Designing a minibinder for a Streptomyces DUF4145 protein

The target is a DUF4145 domain-containing protein from Streptomyces.

Target sequence: MLTLLCNWCKHDSVFVRHAAVSTLPSGGGGSTYTYKTITMDQVWPPRTPRELAPEAPSIVREVFAEAALAEAAGAYRLAGIGYRATVEQIVKEKGAAGSNLAQKILALSGMGVPQDIVNAFHEARFVGNDSAHDALAYSAEEIADIAELIHEAVLVLYVQPAQREAMAQQRAARRTAAKQSSR

Starting binder: EELFFSGSNFKIIEFEDAGGTIAVIIRRKNGKPVVTIIYEEGADPKIVEDIIRHFEELKEENNFTLYIRKVD

The predicted pose of the binder on its target:
């Protein structure tokens, strides 16, 4: 019961509420925070959270899954920030050079990453970096487009190379078996 | 137990008036609760620190995994 713990003045409410949090009896002055809780029960509805392929690094998949949960809950600004964090994680895992995210994304071009993937990452970067909090910039459609672009980037960066490696291993195994049979 | 609701897949807490986005995402993974505190760089660092401390204290009495993600 997180809300009950955050409101440790012994409040017993069991649903979403506007709560005050007093932080420190020993510290003197208390702090209060206003927050909104979004709860999502599992239902068989059309809004299933997106997932990335298992070939992607686990940390990339986890960050993406968190963003996808926010999208499924209708928290589109949070989803946009989460998808930007996914892009940050991908460029980190690829070892892209740069002093900021924009430069790291640009560096991917020099590492042989297709330009349409680079462009997709810039779209996700813009959403997370928008200080205007424009409702149009965080529409369900815009967030879905960014999520799909990240999904396609993961396909090119992680899934396809893994498939090529698996094919190469299968071909090597057949050649080894053939050599053993001919000897 | 009270950290998580029965029958629900996940919970999102969004903090208001924080100078930037601060949120907590609570979900289950392999039957175990996972808590992620996510915030953007412009968020009020005092509020961020208080939220992190709150969840770190909760770990002493609750079995969950805690992630802290700062987003530039």
């Amino acid at each position: 019961m997180l809300t009950l713990l955050c409101n440790w003045c012994k409040h017993d409410s069991v649903f979403v509420r506007h709560a005050a949090v007093s932080t420190l009896p020993s510290g003197g002055g208390g702090s209060t925070y206003t927050y909104k809780t979004i709860t999502m029960d599992q239902v068989w509805p059309p809004r299933t959270p997106r997932e990335l392929a298992p070939e992607a690094p686990s940390i990339v998949r986890e960050v993406f899954a968190e963003a996808a949960l926010a999208e499924a809950a209708g928290a589109y600004r949070l989803a946009g920030i989460g998808y930007r964090a996914t892009v940050e994680q991908i460029v980190k895992e690829k070892g892209a050079a740069g002093s900021n995210l924009a430069q790291k994304i640009l560096a991917l071009s020099g590492m042989g990453v297709p330009q349409d993937i680079v462009n997709a990452f810039h779209e996700a970067r813009f959403v997370g970096n928008d200080s205007a909090h424009d409702a149009l910039a965080y529409s369900a459609e815009e967030i879905a487009d960014i999520a799909e672009l990240i999904h396609e980037a993961v396909l090119v960066l992680y899934v396809q190379p893994a498939q090529r490696e698996a094919m190469a291993q299968q071909r090597a195994a057949r050649r080894t078996a053939a050599k053993q049979s001919s000897r | 137990e009270e950290l998580f609701f029965s029958g629900s897949n996940f919970k999102i807490i969004e903090f208001e008036d924080a100078g930037g986005t601060i949120a907590v995402i609570i979900r289950r993974k392999n039957g175990k609760p996972v808590v992620t505190i996510i915030y953007e760089e412009g968020a009020d660092p005092k509020i961020v620190e208080d939220i992190i401390r709150h969840f770190e204290e909760l770990k002493e009495e609750n079995n969950f995994t805690l992630y802290i993600r700062k987003v530039d």

All structures and effects on binding described here come from computational prediction, not laboratory measurement.

1. The starting design is the first parent, and the first mutant is E16D/R69M. Binder Glu16 forms a backbone hydrogen bond with target Thr34, while Arg69, in the binder's fourth strand, lies against target Val63 and makes a salt bridge with Glu66. The mutant is a far poorer predicted binder, with no reliable placement on the target. Methionine cannot keep the salt bridge, a plausible cause, although the shorter Asp16 may contribute.

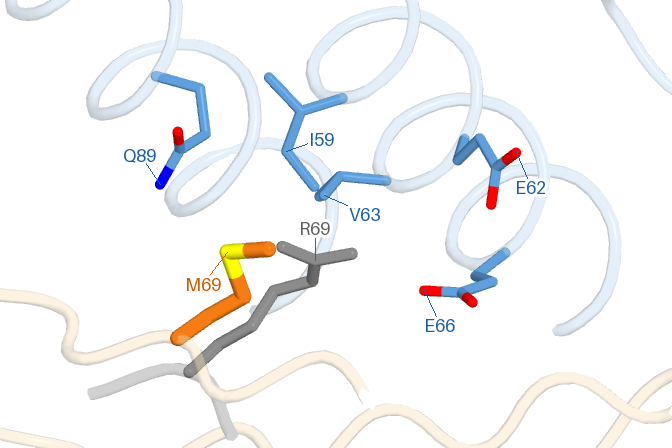
R69M near target Glu62, Val63 and Glu66, with the old side chain gray, the new one orange and the target's residues blue. Only one of the repeated predictions is pictured each time, with dashes for its possible hydrogen bonds; the discussion ignores those that don't recur across predictions.

2. I13E/R27H alters the binder's first and second strands, where Ile13 rests on target Tyr35 and Thr37, and Arg27 on target Leu69. Predicted binding is essentially unchanged, and the parent stays. Both new side chains keep those partners, though the binder shifts and its His54 leaves target Leu5. These contacts seem to tolerate quite different chemistry.

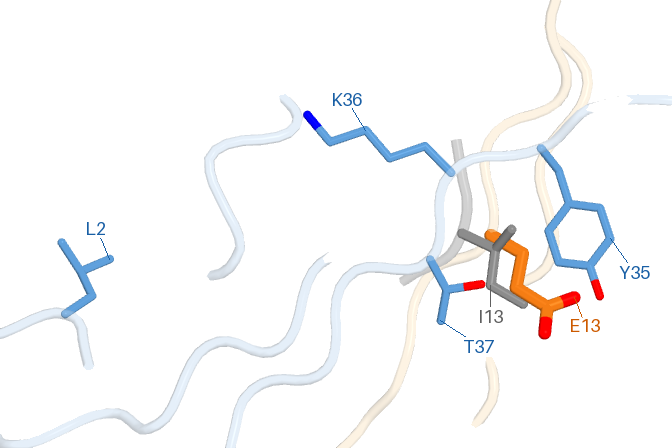
I13E beside target Tyr35, Lys36 and Thr37.

3. N9S/T21I changes two binder loop residues. Asn9 only grazes target Met40, Asp41 and Gln42, and Thr21 sits against Ile81 on a target helix. This mutant comes out ahead in the prediction and becomes the parent. Ser9 remains peripheral, while Ile21 touches target Arg77 as well as Ile81; binder Ile12 loses its contact with target Leu78. Trading a hydroxyl for more hydrocarbon probably suits this largely nonpolar patch, but the two mutations are not separated.

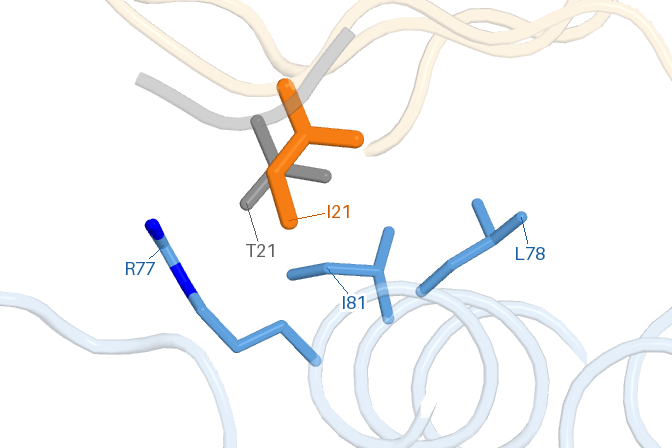
T21I with target Arg77, Leu78 and Ile81.

4. F10Q replaces a binder loop residue that hydrogen bonds to target Met40, backbone to backbone, and nestles against Met40, Leu69 and Ala73. The modelled interface improves, so the mutation is carried forward. Gln10 keeps everything except the Ala73 contact. The binder also shifts, bringing its Ile12 onto target Leu69 and moving its Arg27 from Leu69 to Ala65. A slimmer, more flexible side chain may let the neighbouring strands settle better.

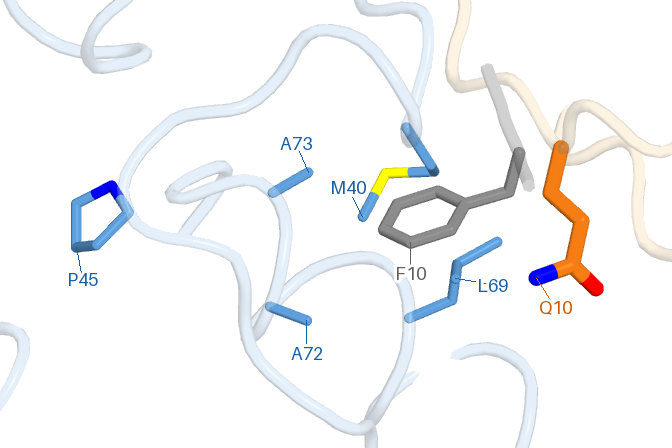
F10Q among target Met40, Leu69 and Ala73.

5. G19P/H54E combines a binder loop glycine that has no lasting target contact with His54, which leans from the binder's helix onto target Trp8. Predicted binding is sharply reduced. Neither new residue holds a contact, and binder Gln10 and Phe15 lose their packing with target Met40 and Tyr33, respectively, although binder Asp17 gains a hydrogen bond to target Thr34. A carboxylate is probably a poor substitute for a ring beside tryptophan, and proline could also strain the loop.

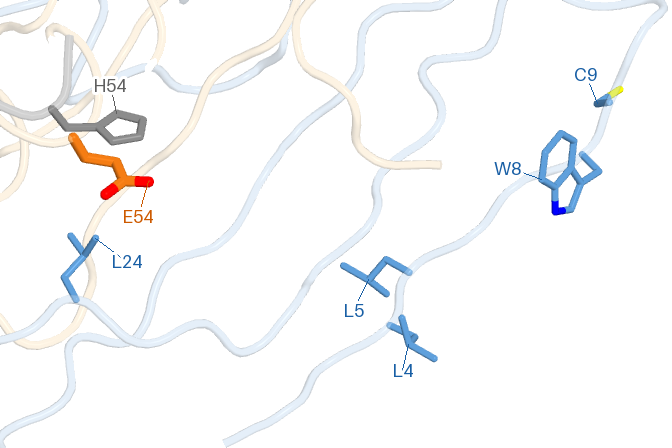
H54E near target Leu5, Trp8 and Leu24.

6. In L58R/R69Y, the binder's helical Leu58 starts out against target Leu5, and its Arg69 against target Val63 and Glu66. The mutant falls far behind in the prediction, and no dependable complex emerges. As in mutant 1, the salt bridge from position 69 is removed. This time a charge also replaces a hydrophobic contact, so either mutation could be responsible.

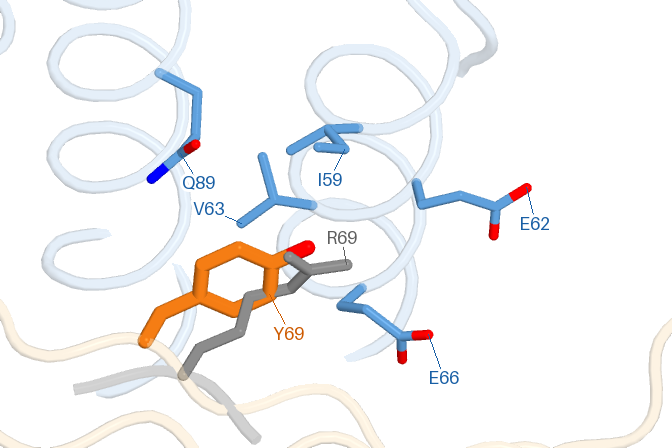
R69Y with target Glu62, Val63 and Glu66.

7. Next is L3E/F55L. Binder Leu3, in a loop, makes no consistent target contact, whereas Phe55 on the binder's helix touches target Trp8. The result is a poorer predicted binder. Glu3 stays clear of the target, and Leu55 no longer engages Trp8. Losing the aromatic partner is the more visible explanation, though an effect of Glu3 cannot be excluded.

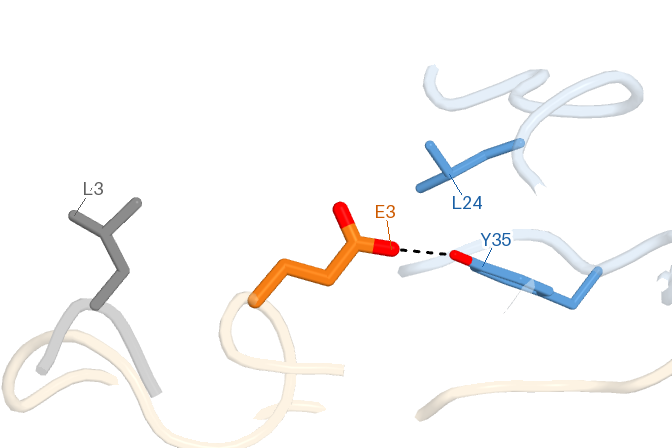
L3E with target Leu24 and Tyr35, the old binder laid onto the new pose.

8. E14L/V71M involves the binder's first and fourth strands. Glu14 meets target Lys36 through a backbone hydrogen bond, side-chain packing and a salt bridge; Val71 just brushes target Ile81, Arg84 and Ala85. The modelled interface deteriorates badly. Leu14 retains only the backbone bond, and Met71 now rests on Ile81 and Ala85. Binder Phe15 and His54 pick up target Leu24, while Gln10 loses its packing with target Met40. The added nonpolar contacts may not make up for the lost charge pair.

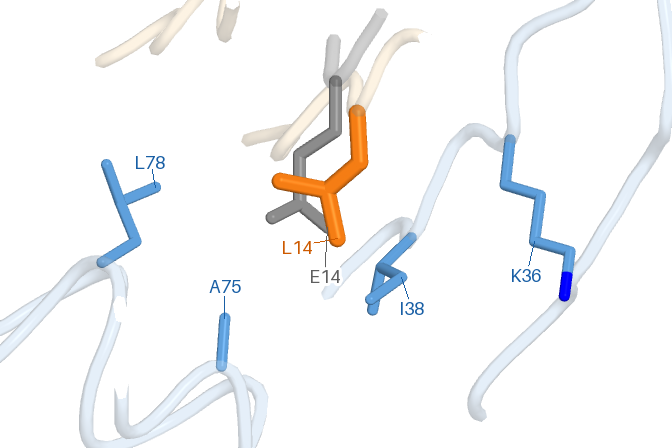
E14L beside target Lys36, Ile38, Ala75 and Leu78.

9. K11T/D72Q changes Lys11, which lies along target Thr39 from the binder's first strand, and the binder's last residue, Asp72, which skims target Arg84. Predicted binding is reduced. Thr11 makes only glancing contacts with the target strand, while the backbone of Gln72 hydrogen bonds to target Arg84 and Glu88. Threonine may lack the reach of lysine, although the removal of either charge could also matter.

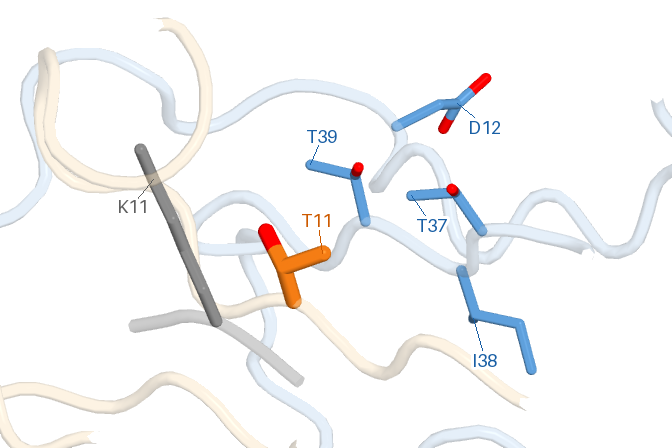
K11T with target Thr37, Ile38 and Thr39.

10. H54E now appears alone, replacing the binder histidine that contacts target Trp8. It comes out far behind in the prediction. Glu54 touches target Leu24 instead, as does binder Phe15, and Gln10 again loses its packing with target Met40. This mutation is therefore enough for a loss like that of mutant 5, even without the proline, and suggests that Trp8 prefers a ring to an acid here.

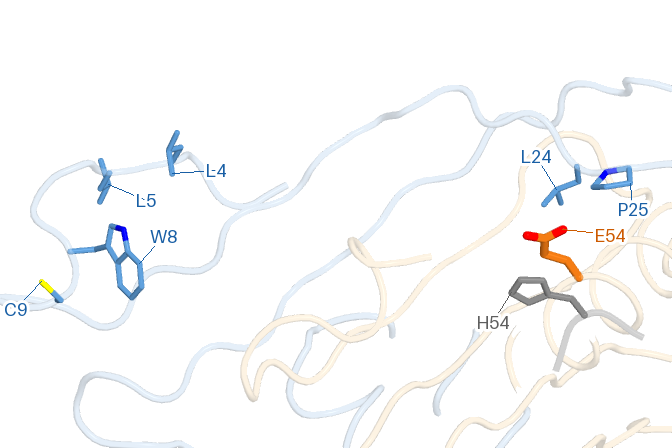
H54E with target Leu5, Trp8, Leu24 and Pro25.

11. I12L swaps one isomer for another in the binder's first strand. Ile12 pairs its backbone with target Ile38 and points its side chain at target Leu69 and Ala70. The mutant is a much poorer predicted binder. Leu12 keeps the backbone bond but turns toward target Ile38, Ala73 and Leu78. Binder Ile21 and Ile25 both lose Leu78, and binder Ile25 and Arg27 move onto Leu69. Shape appears crucial, as a shifted branch point rearranges the whole hydrophobic cluster.

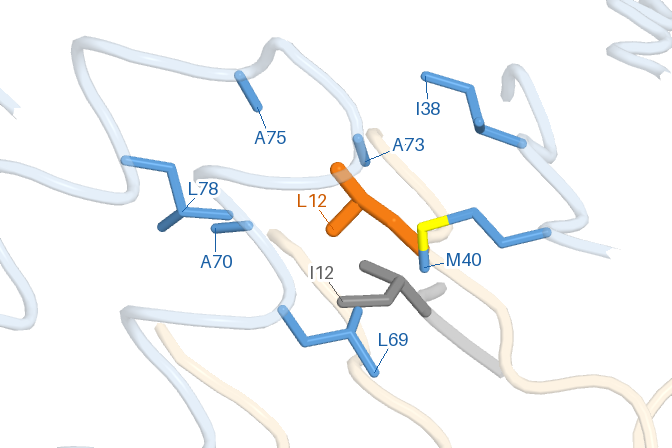
I12L among target Ile38, Leu69, Ala70, Ala73 and Leu78.

12. F55L/D72N revisits binder Phe55, next to target Trp8, and Asp72, in faint contact with target Arg84. Predicted binding drops steeply. The binder shifts and Leu55 again misses Trp8, while Asn72 gains a backbone hydrogen bond to Arg84. Both F55L mutants fare worse, which points toward the aromatic ring, but the contacts do not explain why this loss is larger.

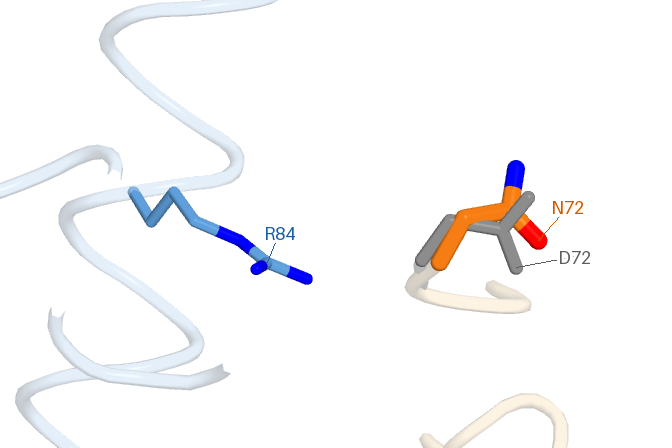
D72N next to target Arg84.

13. S9D/Q10S changes adjacent binder loop residues. Ser9 lightly touches target Thr39, Met40 and Asp41, and Gln10 contacts Met40 and Leu69 while bonding to the Met40 backbone. The pair comes out behind in the prediction. Asp9 stays marginal and Ser10 keeps the same partners, while binder Arg27 trades its packing on target Ala65 and Glu66 for a salt bridge with Glu66. The cause is unclear: serine may be too small, or Asp9 may be unwelcome near target Asp41.

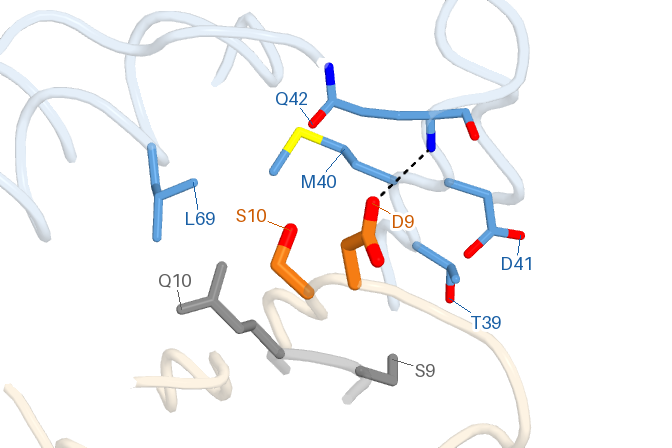
S9D/Q10S near target Thr39, Met40, Asp41, Gln42 and Leu69.

14. I21F enlarges the binder loop residue that covers target Arg77, Leu78 and Ile81. The modelled interface deteriorates. Phe21 touches the same residues, but the binder shifts: its Ile12 moves from target Leu69 to Ala75, and its Arg27 leaves Ala65 for Leu69 and a salt bridge with Glu66. The patch seems to suit a medium-sized hydrophobic group better than a bulky ring.

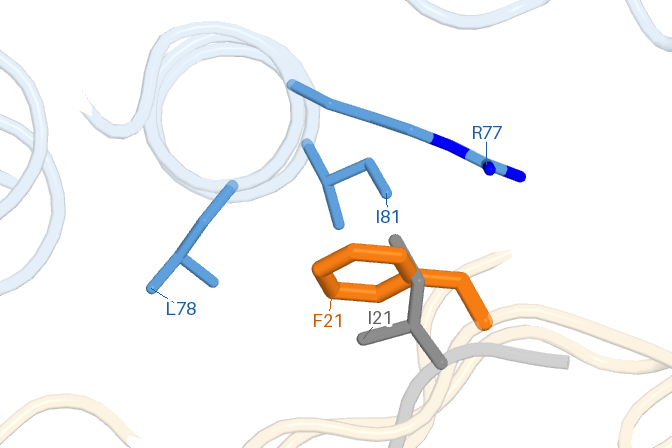
I21F against target Arg77, Leu78 and Ile81.

15. Y67R sits in the binder's fourth strand, where Tyr67 makes only slight contact with target Glu62 and Glu66. This is a poorer predicted binder. Arg67 does form a salt bridge with Glu62, but binder Gln10 loses its packing with target Met40. Binder Arg27 and Lys29 already pair with Glu62, so another positive charge may add little.

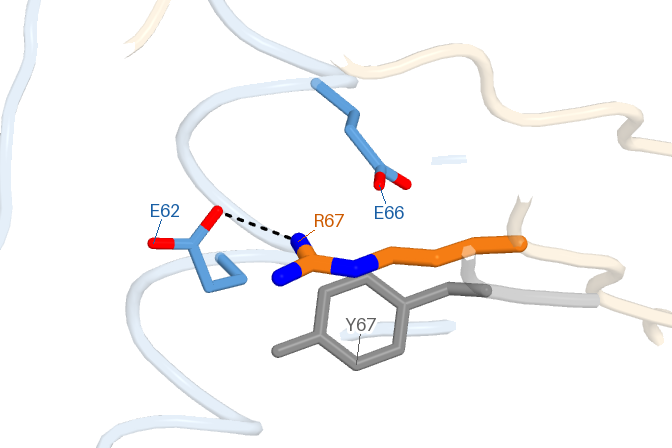
Y67R facing target Glu62 and Glu66.

16. F15I/R27Y alters the binder's first two strands. Phe15 lies among target Trp8, Tyr33 and Tyr35, while Arg27 makes a salt bridge with target Glu62 and rests on Ala65 and Glu66. Predicted binding is reduced. Ile15 loses Trp8 and only grazes the tyrosines. Tyr27 gives up the salt bridge, hydrogen bonds to Glu66 and touches Leu69. The binder shifts, and its Arg69 no longer lies against Glu66. Either the lost aromatic packing or the lost charge could be at fault.

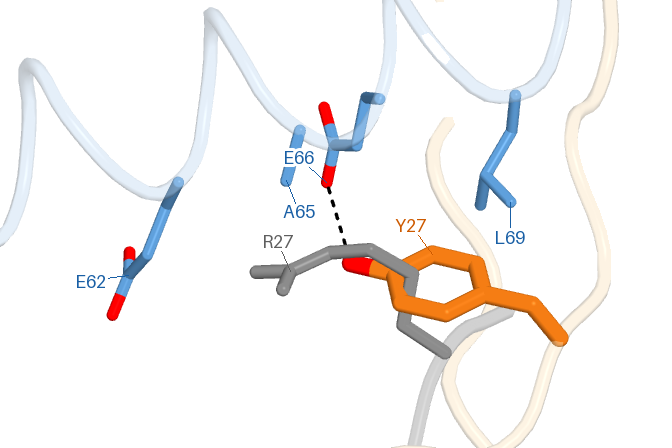
R27Y with target Glu62, Ala65, Glu66 and Leu69.

17. E14F/D72W puts aromatic residues in place of binder Glu14, the salt-bridge partner of target Lys36, and Asp72, at the fringe of target Arg84. The mutant lands far behind in the prediction. Phe14 keeps the backbone bond but reaches toward target Ile38, Ala75 and Leu78, and Trp72 bonds to Arg84 through its backbone. Binder Ile21 loses Leu78, and Gln10 its packing with target Met40. As in mutant 8, a hydrophobic residue seems a poor exchange for the Lys36 salt bridge, though neither mutant isolates it.

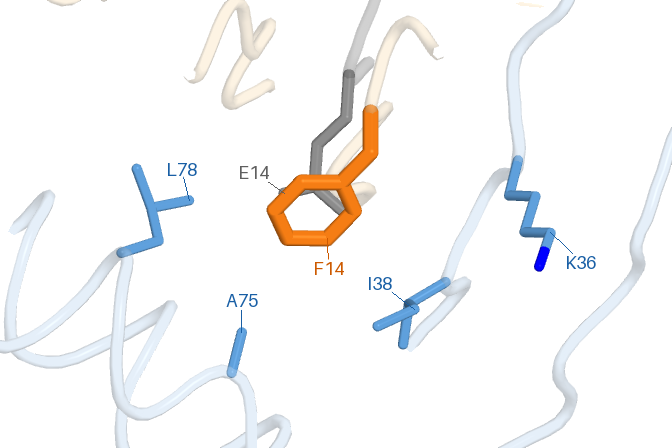
E14F among target Lys36, Ile38, Ala75 and Leu78.

18. F15I on its own removes the binder ring that sits among target Trp8, Tyr33 and Tyr35. The modelled interface deteriorates. Ile15 merely brushes target Tyr33, Thr34 and Tyr35, and binder Gln10 loses its packing with target Met40. Isoleucine probably cannot span this aromatic cluster, and F15I alone could account for the result of mutant 16.

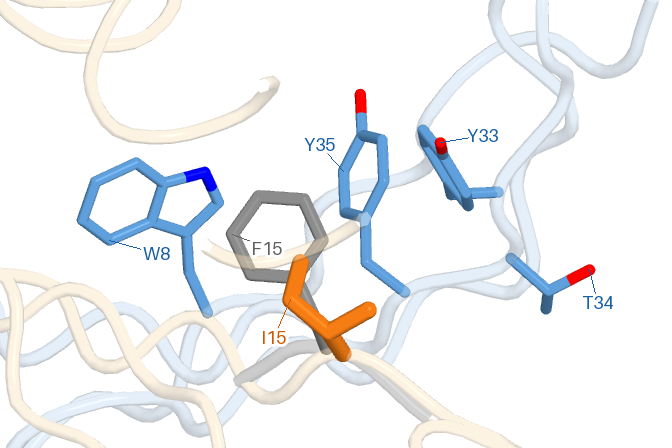
F15I with target Trp8, Tyr33, Thr34 and Tyr35.

The best design overall is mutant 4, which carries N9S/F10Q/T21I. It is a far better predicted binder than the starting design, and its interface is modelled with confidence.

Final binder: EELFFSGSSQKIIEFEDAGGIIAVIIRRKNGKPVVTIIYEEGADPKIVEDIIRHFEELKEENNFTLYIRKVD

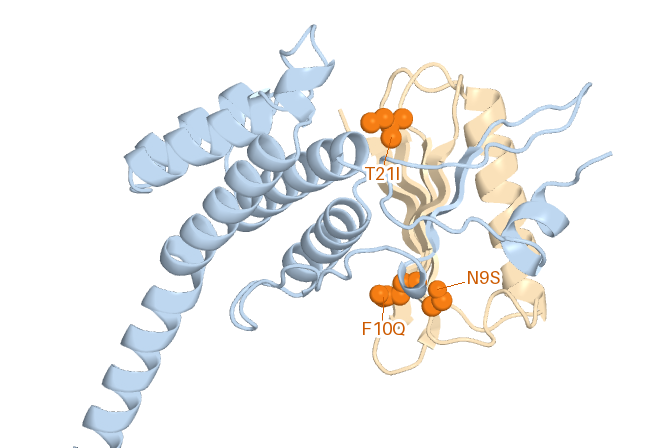
The final complex, with the target pale blue, the binder pale orange and the side chains that differ from the start as orange spheres.

The predictions favor a binder that pairs with the target's strand, using the backbones of binder residues 10, 12, 14 and 16 to bond with target Met40, Ile38, Lys36 and Thr34. Along this edge, glutamine does better than phenylalanine at position 10, and isoleucine far better than leucine at 12. Binder Ile21, Ala23 and Ile25 cover target Leu78 and its surroundings, with a medium-sized hydrophobic side chain preferred at 21.

Around target Trp8, the predictions favor rings: binder Phe15 and His54, each supported by a single mutation, and probably Phe55. They also favor keeping binder Glu14 opposite target Lys36 and binder Arg69 opposite target Glu66, although that evidence comes from double mutants. The changes to avoid are an acid at binder position 54, an aliphatic residue at 15, extra bulk at 21, and giving up those salt bridges. New polar contacts at the margins, from binder position 67 or 72, bring no net predicted gain in any mutant tried.